User: Which surface of this BrnT family toxin does my 94-residue minibinder cover?

Target: MRGVADQDFRLVFGRTRIDYDPAKETANRKKHGYSLESAVHLLERIMLPTGGPLHHAVSDAFQENGETRHQHMSVDDNWQVVFMVTTMRPDETVRVISFRRAHETERERFRELTGYRER

Starting binder: QPPKFYGANLSNFANLKARASGNRIVLESKNGKLVIDWDKKKKIAKVELFDKKGKKVFEKDIKLQIPDNSSPRWLFLLVLARVSPELEKLLASQ

A model of the two together, with the target as the first chain:
Amino acid sequence: MRGVADQDFRLVFGRTRIDYDPAKETANRKKHGYSLESAVHLLERIMLPTGGPLHHAVSDAFQENGETRHQHMSVDDNWQVVFMVTTMRPDETVRVISFRRAHETERERFRELTGYRER
Amino acid sequence: QPPKFYGANLSNFANLKARASGNRIVLESKNGKLVIDWDKKKKIAKVELFDKKGKKVFEKDIKLQIPDNSSPRWLFLLVLARVSPELEKLLASQ
């Protein structure tokens, strides 16, 4: 992904936005202990790598609530495996709708896919 | 049914130089090249891998279930995750 300028992507493919619903931020923090805003930054780092861990897994698309969704696993700033759900929105936007610590079985699958093991 | 996952350590691809033109993305180094051609109407990504001698060593059509106005960067991530094992093999073989 390195070497492709953002404006070149926009000229050819449009632009990517990653957002979250601010009204859902408090609920996600209370339920899971994670900020949706931090998931946005993590996904942006994966798409334009600038540092940090780049282990990532993404699911096939699935339909839920009339939306196209994907599940993701990645590594947060504390080197823990995290799980995210995103929905594809109009206007070339990807919205993070939940963000949490990955469960044990998800962490095992993530290691198989990417080689990453939590310490 | 839970969805199938695809994954990689994306830092394995950090040394590849990327360029885009039209509906095409190219990742290349001295050791090989990955070409992705996106067909918006069919929602098919055609993927080709070439070794350092320019020989095509892999190709696949990937159908994506995505909205018509999906982001190209997101599309690229979805495709790269799916073909990463073959790309890793190519880069490691040299």

Expert: It covers a stretch of sheet and a neighbouring hydrophobic patch. The binder's first strand pairs with the target strand around His56 and Val58, while its helix lies against target residues including Phe9, Phe13, Met47 and Met88. All structures and binding outcomes here are computed predictions, not measurements.

User: Does binding get worse or better with Pro3Arg?

Expert: Better, the predictions suggest. In this binder loop, proline rests against target Ser59 and Gln71. Arginine keeps Gln71 and trades Ser59 for Phe62, perhaps because its long side chain can lie along the aromatic ring. Binder Arg73 and Phe76 also gain contact with target Phe13. This variant becomes the current lead.

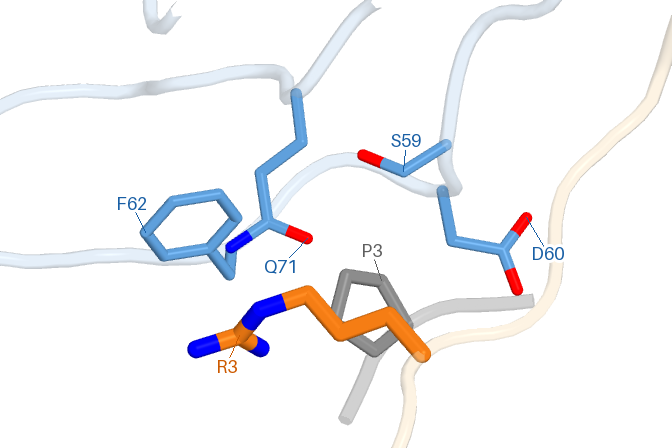
Pro3Arg near target Ser59, Phe62 and Gln71, with the old side chain gray, the new one orange and target residues blue. The close-ups each come from a single predicted structure, whose polar contacts are dashed; the discussion ignores those that don't recur across predictions.

User: In which direction does Pro67Asp push binding?

Expert: Downward, as modelled. The loop proline sits against target Thr68 and Met88. Aspartate hydrogen-bonds to Thr68 but gives up that packing, apparently a poor exchange beside a greasy methionine.

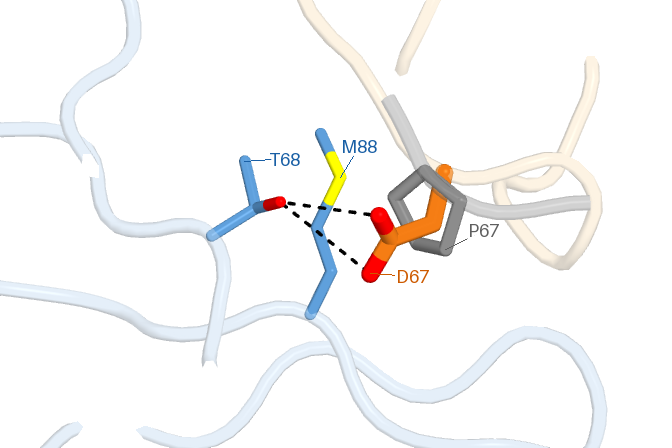
Pro67Asp beside target Thr68 and Met88.

User: Would the Arg73Tyr variant outcompete the current lead?

Expert: No, it is predicted to lose. At this helix position, tyrosine still touches target Phe9 and Met47 and picks up Thr16, but arginine's packing and backbone hydrogen bond with target Phe13 disappear. Binder Phe76 loses Phe13 too, so a rigid ring may fit this patch less well than a flexible chain.

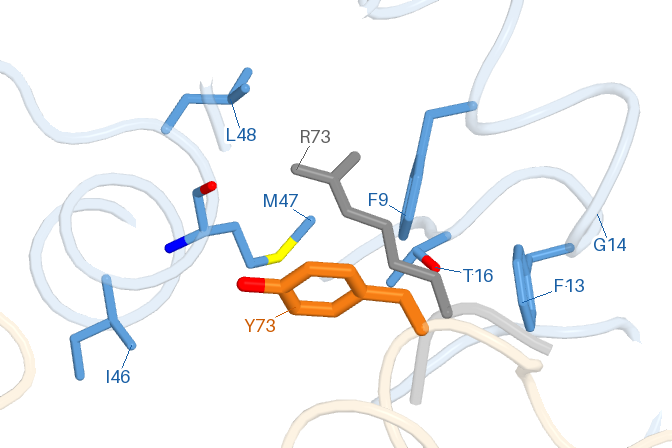
Arg73Tyr among target Phe9, Phe13, Thr16 and Met47.

User: Is the Phe5Trp variant a stronger binder?

Expert: No, it is expected to bind about as well, so the current lead stands. This first-strand phenylalanine already nestles among target residues including Ala57, Met73 and Leu113. Tryptophan keeps those neighbours and reaches target Phe83 and Arg109. The site seems to accept a larger ring without rewarding it.

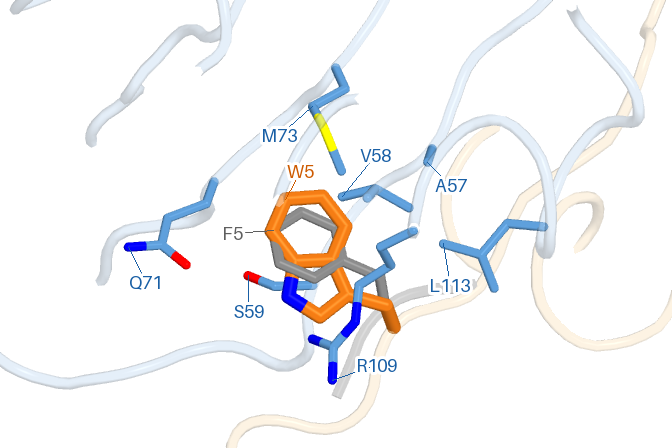
Phe5Trp among target Ala57, Met73, Arg109 and Leu113.

User: Is Pro67Ser likely to strengthen binding?

Expert: No, it is predicted to weaken it. Serine loses proline's packing on target Thr68 and Met88, only grazing Met88 and Arg89, and binder Trp74 also parts from that methionine. Together with the aspartate result, this suggests the loop benefits from proline's rigid, nonpolar ring.

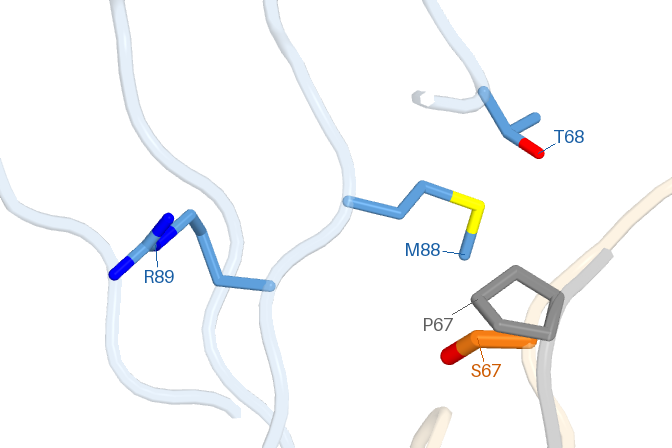
Pro67Ser near target Thr68, Met88 and Arg89.

User: Say whether Tyr6Val hurts or helps binding.

Expert: It hurts predicted binding badly. Valine preserves the strand's backbone hydrogen bond to target Val58, but loses tyrosine's packing and hydrogen bond with target Asp60. Although valine suits strands, it has neither the reach nor the hydroxyl, which probably explains the drop.

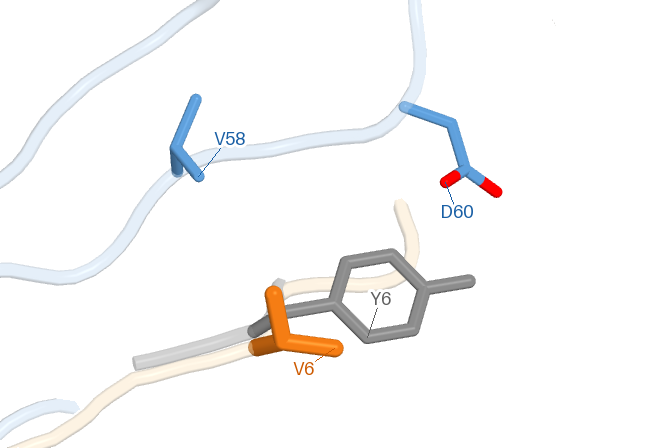
Tyr6Val beside target Val58 and Asp60.

User: Does Ala14Leu make binding worse or better?

Expert: Worse, according to the prediction. This loop alanine has no stable contact with the target. Leucine lies against target Arg2, Pro49 and Leu54 and makes backbone hydrogen bonds with Met1 and Arg2. These gains do not explain the decline.

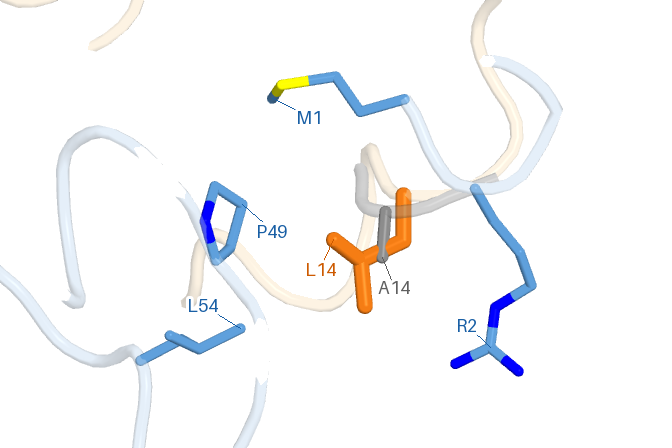
Ala14Leu among target Met1, Arg2, Pro49 and Leu54.

User: Which way does Ala8Val move binding?

Expert: Upward, as computed. Both residues pair with the backbone of target His56, but valine also packs against that histidine. Binder Leu10 and Leu77 gain contact with target Ile46 as well. A branched, strand-friendly side chain may seat the first strand more snugly. The current lead now carries Pro3Arg and Ala8Val.

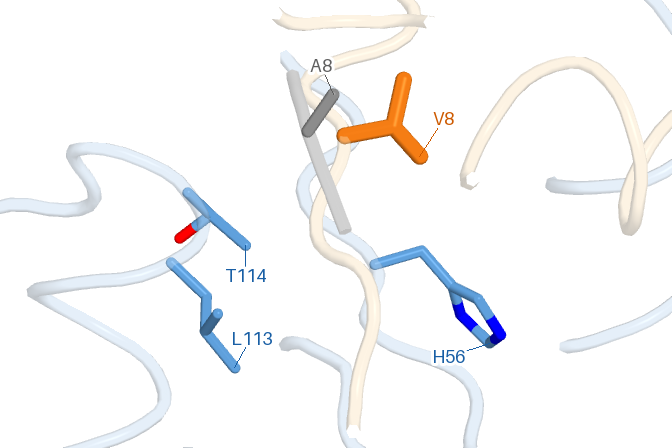
Ala8Val near target His56, Leu113 and Thr114.

User: Would the Asn69Tyr variant beat the current lead to the target?

Expert: No, it is expected to lose by a wide margin. The loop asparagine only brushes target Glu92, whereas tyrosine leans on target Arg89 and Pro90. Elsewhere, binder Asn9 loses its hydrogen bond and packing with target His55, so the bulky ring may gain local contact at the first strand's expense.

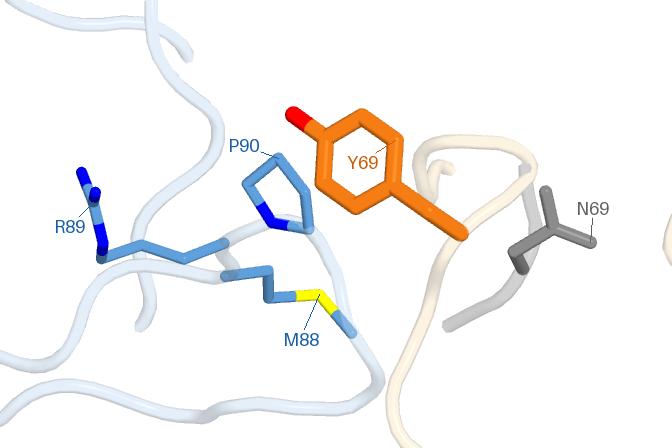
Asn69Tyr near target Met88, Arg89 and Pro90.

User: Does Tyr6Gln make a stronger binder?

Expert: No, a far weaker one is predicted. The backbone bond to target Val58 survives, but the contacts with target Asp60 vanish again. Glutamine can form hydrogen bonds, so polarity alone seems insufficient. Tyrosine's ring probably supplies packing while holding its hydroxyl in place.

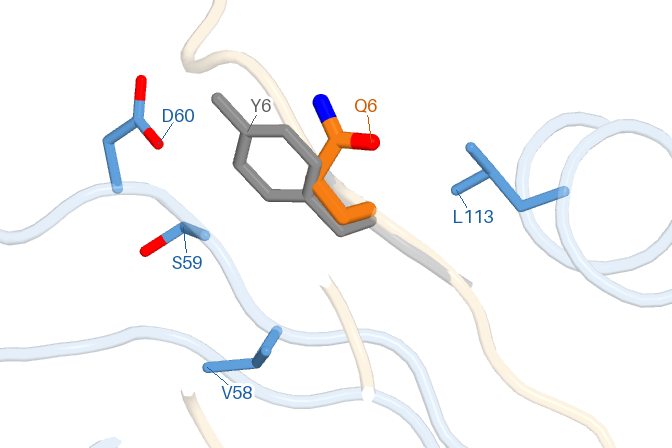
Tyr6Gln beside target Val58, Ser59 and Asp60.

User: Is Asn9Tyr likely to tighten binding?

Expert: No, the modelled effect is about neutral, and the mutation is not kept. Tyrosine still packs against target His55 and adds Thr114, but lacks asparagine's hydrogen bond to His55. The binder shifts, gaining contacts with target Leu48 and Leu54 while shedding some with Ile46, Phe9 and Phe13. The changes may cancel out.

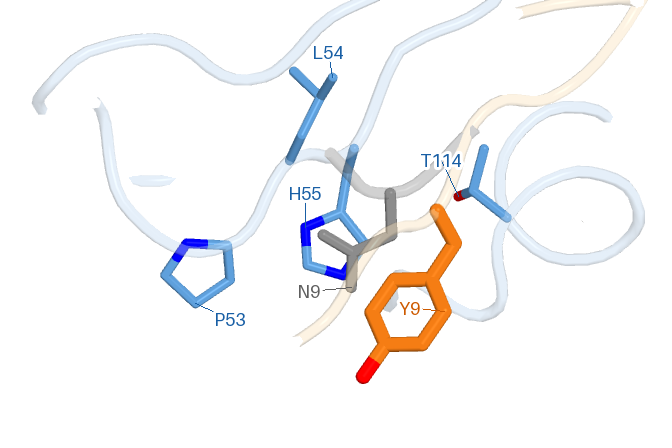
Asn9Tyr near target Leu54, His55 and Thr114.

User: Does Leu78Gly hurt or help?

Expert: It hurts predicted affinity severely. This helix leucine presses on target Val58 and His70, and glycine makes no lasting contact. The binder moves, and its Ala20, Ile25 and Pro72 come away from the target's Val12 and Phe13 patch. Leucine probably braces the helix against the sheet, and glycine may also destabilize the helix itself.

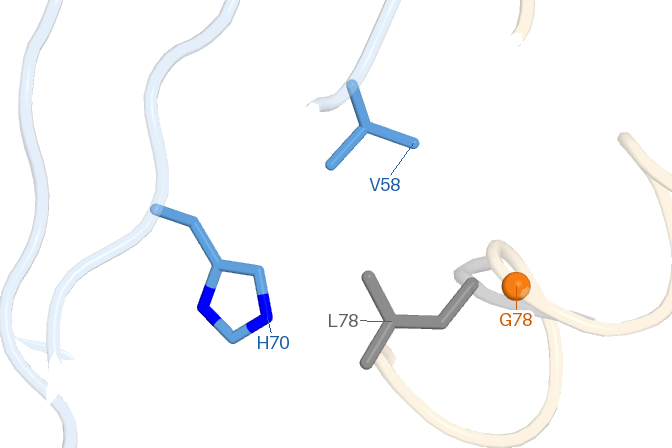
Leu78Gly beside target Val58 and His70.

User: Can you tell me whether binding gets worse or better with Pro72Phe?

Expert: Much worse, going by the prediction. Proline sits at the start of the binder helix against target Phe13, which the larger phenylalanine hardly touches. Neighbouring binder Arg73 loses its backbone bond to Phe13, and binder Pro67 and Ser71 lose packing, suggesting that the bulk unsettles this whole corner.

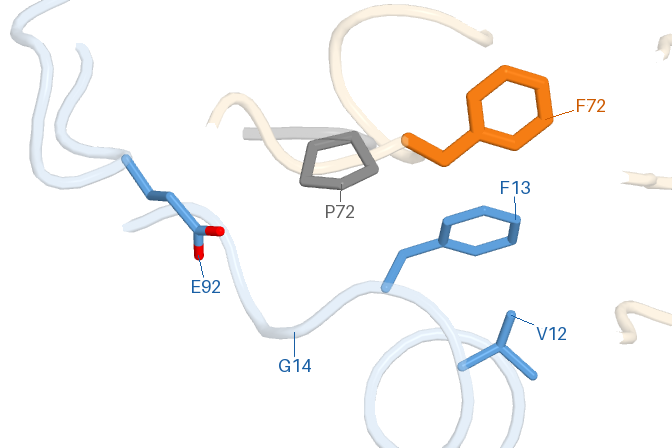
Pro72Phe near target Val12, Phe13, Gly14 and Glu92.

User: In which direction does Pro72Ala push binding?

Expert: Sharply downward, as modelled. Alanine keeps the packing on target Phe13 and even bonds to its backbone. However, binder Arg73 loses its hydrogen bonds to the backbones of target Phe13 and Met47. Excess bulk cannot be the cause here, so proline's constrained shape may be what positions its neighbour.

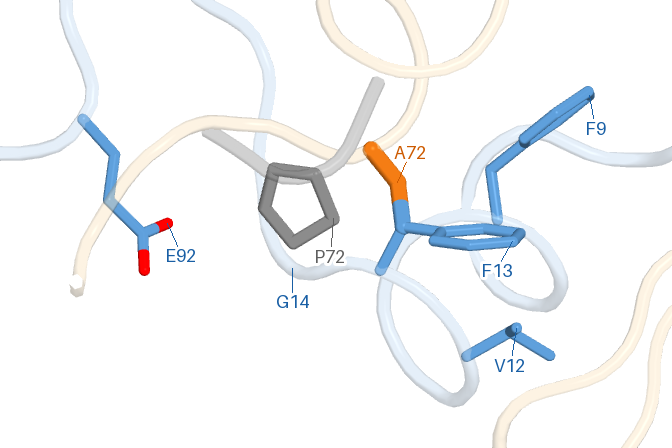
Pro72Ala near target Phe9, Phe13, Gly14 and Glu92.

User: Would the Pro72Ile variant outcompete the current lead?

Expert: No, it is predicted to fall far behind. Isoleucine has no steady hold on target Phe13 or anything else on the target. As with phenylalanine and alanine, binder Arg73 loses its backbone bond to Phe13, which points to proline's geometry more than its hydrophobicity.

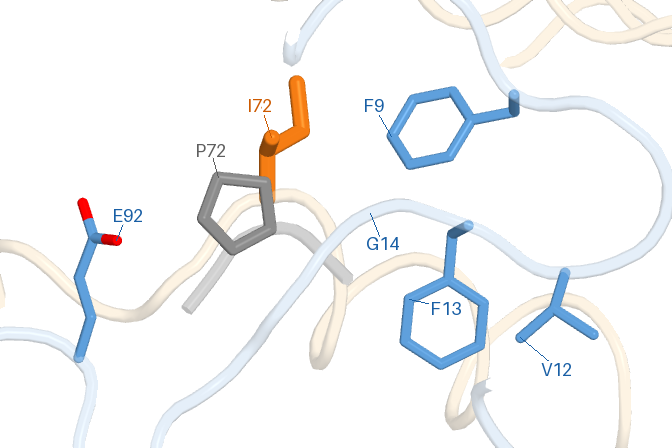
Pro72Ile near target Phe9, Val12 and Phe13.

User: Is the Lys4Arg variant a tighter binder?

Expert: No, its computed binding is weaker. The loop keeps its positive charge and its backbone bond to target Asp60. Farther off, binder Trp74 gains target Leu43, while binder Arg73 loses its backbone bond to target Phe13 and binder Phe76 its packing there. Those losses may matter, but the local contacts offer no explanation.

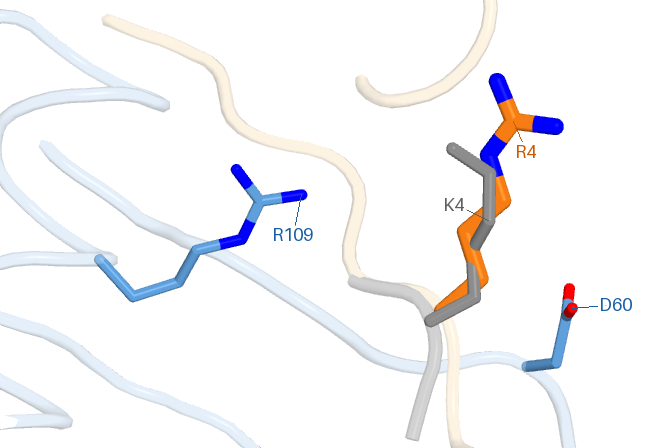
Lys4Arg beside target Asp60 and Arg109.

User: Is Ile25Leu likely to strengthen binding?

Expert: No, it is expected to weaken it greatly. Isoleucine, on the binder's third strand, touches target Phe13. With leucine, the binder cannot be placed reliably, so the new contacts are unknown. Branching next to the backbone might support the strand or its fit, but that is conjecture.

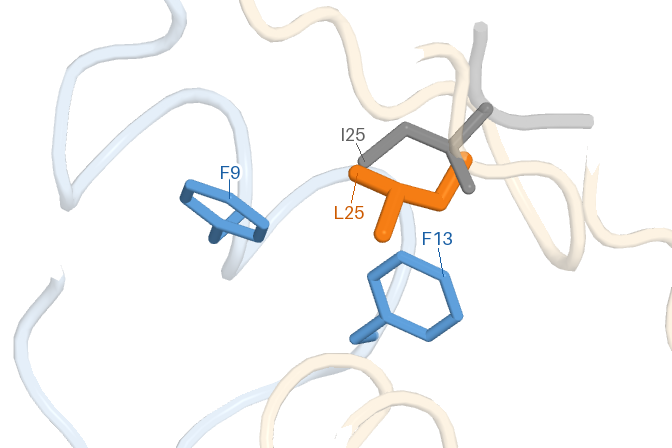
Ile25Leu laid onto the earlier design's pose, near target Phe9 and Phe13.

User: Say whether Asn9Trp hurts or helps.

Expert: It hurts a great deal in the prediction. Asparagine packs against and hydrogen-bonds to target His55, while the tryptophan variant has no trustworthy bound arrangement. Tyrosine drops that hydrogen bond at little cost, so tryptophan's size or shape is the likelier problem.

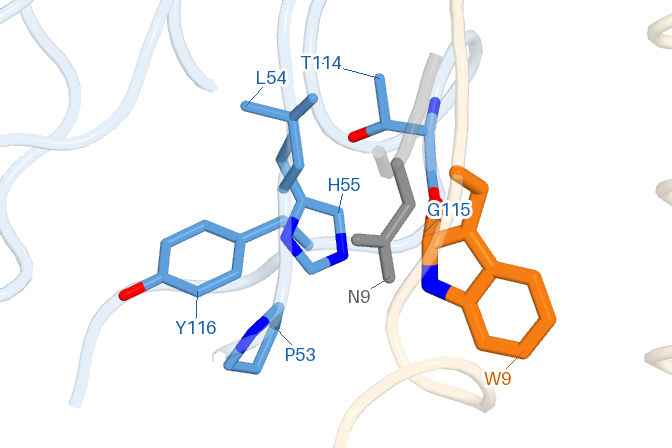
Asn9Trp near target His55, Thr114 and Tyr116.

User: Does binding get worse or better with Asn69Lys?

Expert: Most likely neither, as modelled, so the current lead is unchanged. Lysine packs against target Glu92, which asparagine only skims, but no salt bridge appears. Binder Ser71 loses its own contact with Glu92, and binder Arg73 its backbone bond to target Phe13, possibly offsetting the gain.

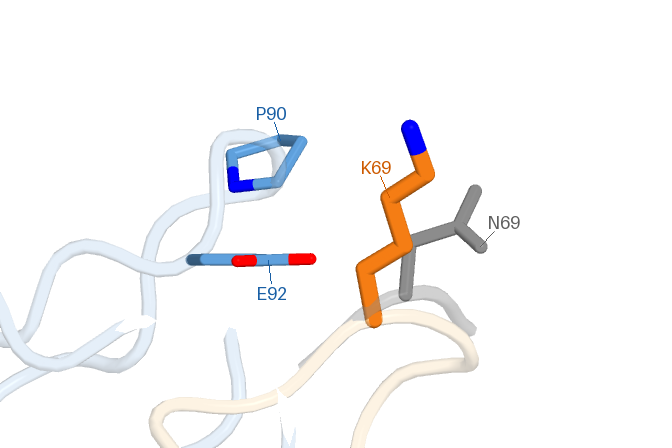
Asn69Lys beside target Pro90 and Glu92.

User: Which design comes out best across these rounds?

Expert: The one carrying Pro3Arg and Ala8Val, which is predicted to bind far better than the starting binder, with a confidently modelled interface.

Final binder: QPRKFYGVNLSNFANLKARASGNRIVLESKNGKLVIDWDKKKKIAKVELFDKKGKKVFEKDIKLQIPDNSSPRWLFLLVLARVSPELEKLLASQ

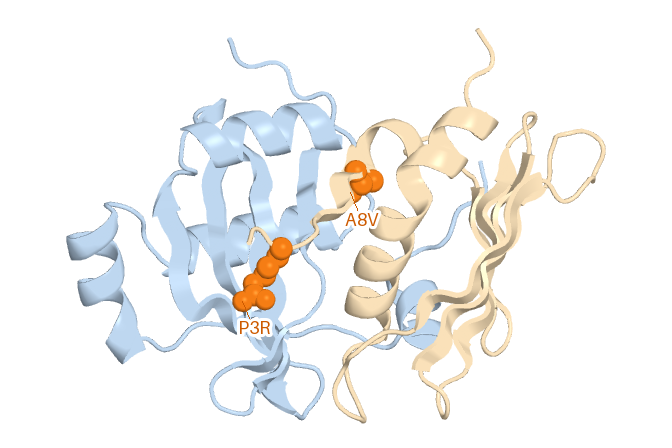
The whole final complex, with the target pale blue, the binder pale orange and the Pro3Arg and Ala8Val side chains as orange spheres.

User: What does this target want from a binder?

Expert: Along the target's sheet, the predictions favor a paired strand with an aromatic ring at binder position 5, tyrosine at 6 to engage target Asp60, and valine at 8 against target His56. They also favor arginine at binder position 3, reaching target Phe62. Binder position 9 accepts asparagine or tyrosine, but not tryptophan.

Around the binder's helix, they favor prolines at 67 and 72, arginine at 73 and a hydrophobic leucine at 78. Target Phe13 looks like a focal point, met by binder Ile25, Pro72, Arg73 and Phe76.

They argue against replacing those prolines, trimming binder Tyr6 or Leu78, or adding bulk through leucine at 14 or tyrosine at 69. Extra contacts do not reliably improve predicted binding, and even mutations as conservative as Lys4Arg and Ile25Leu can reduce it.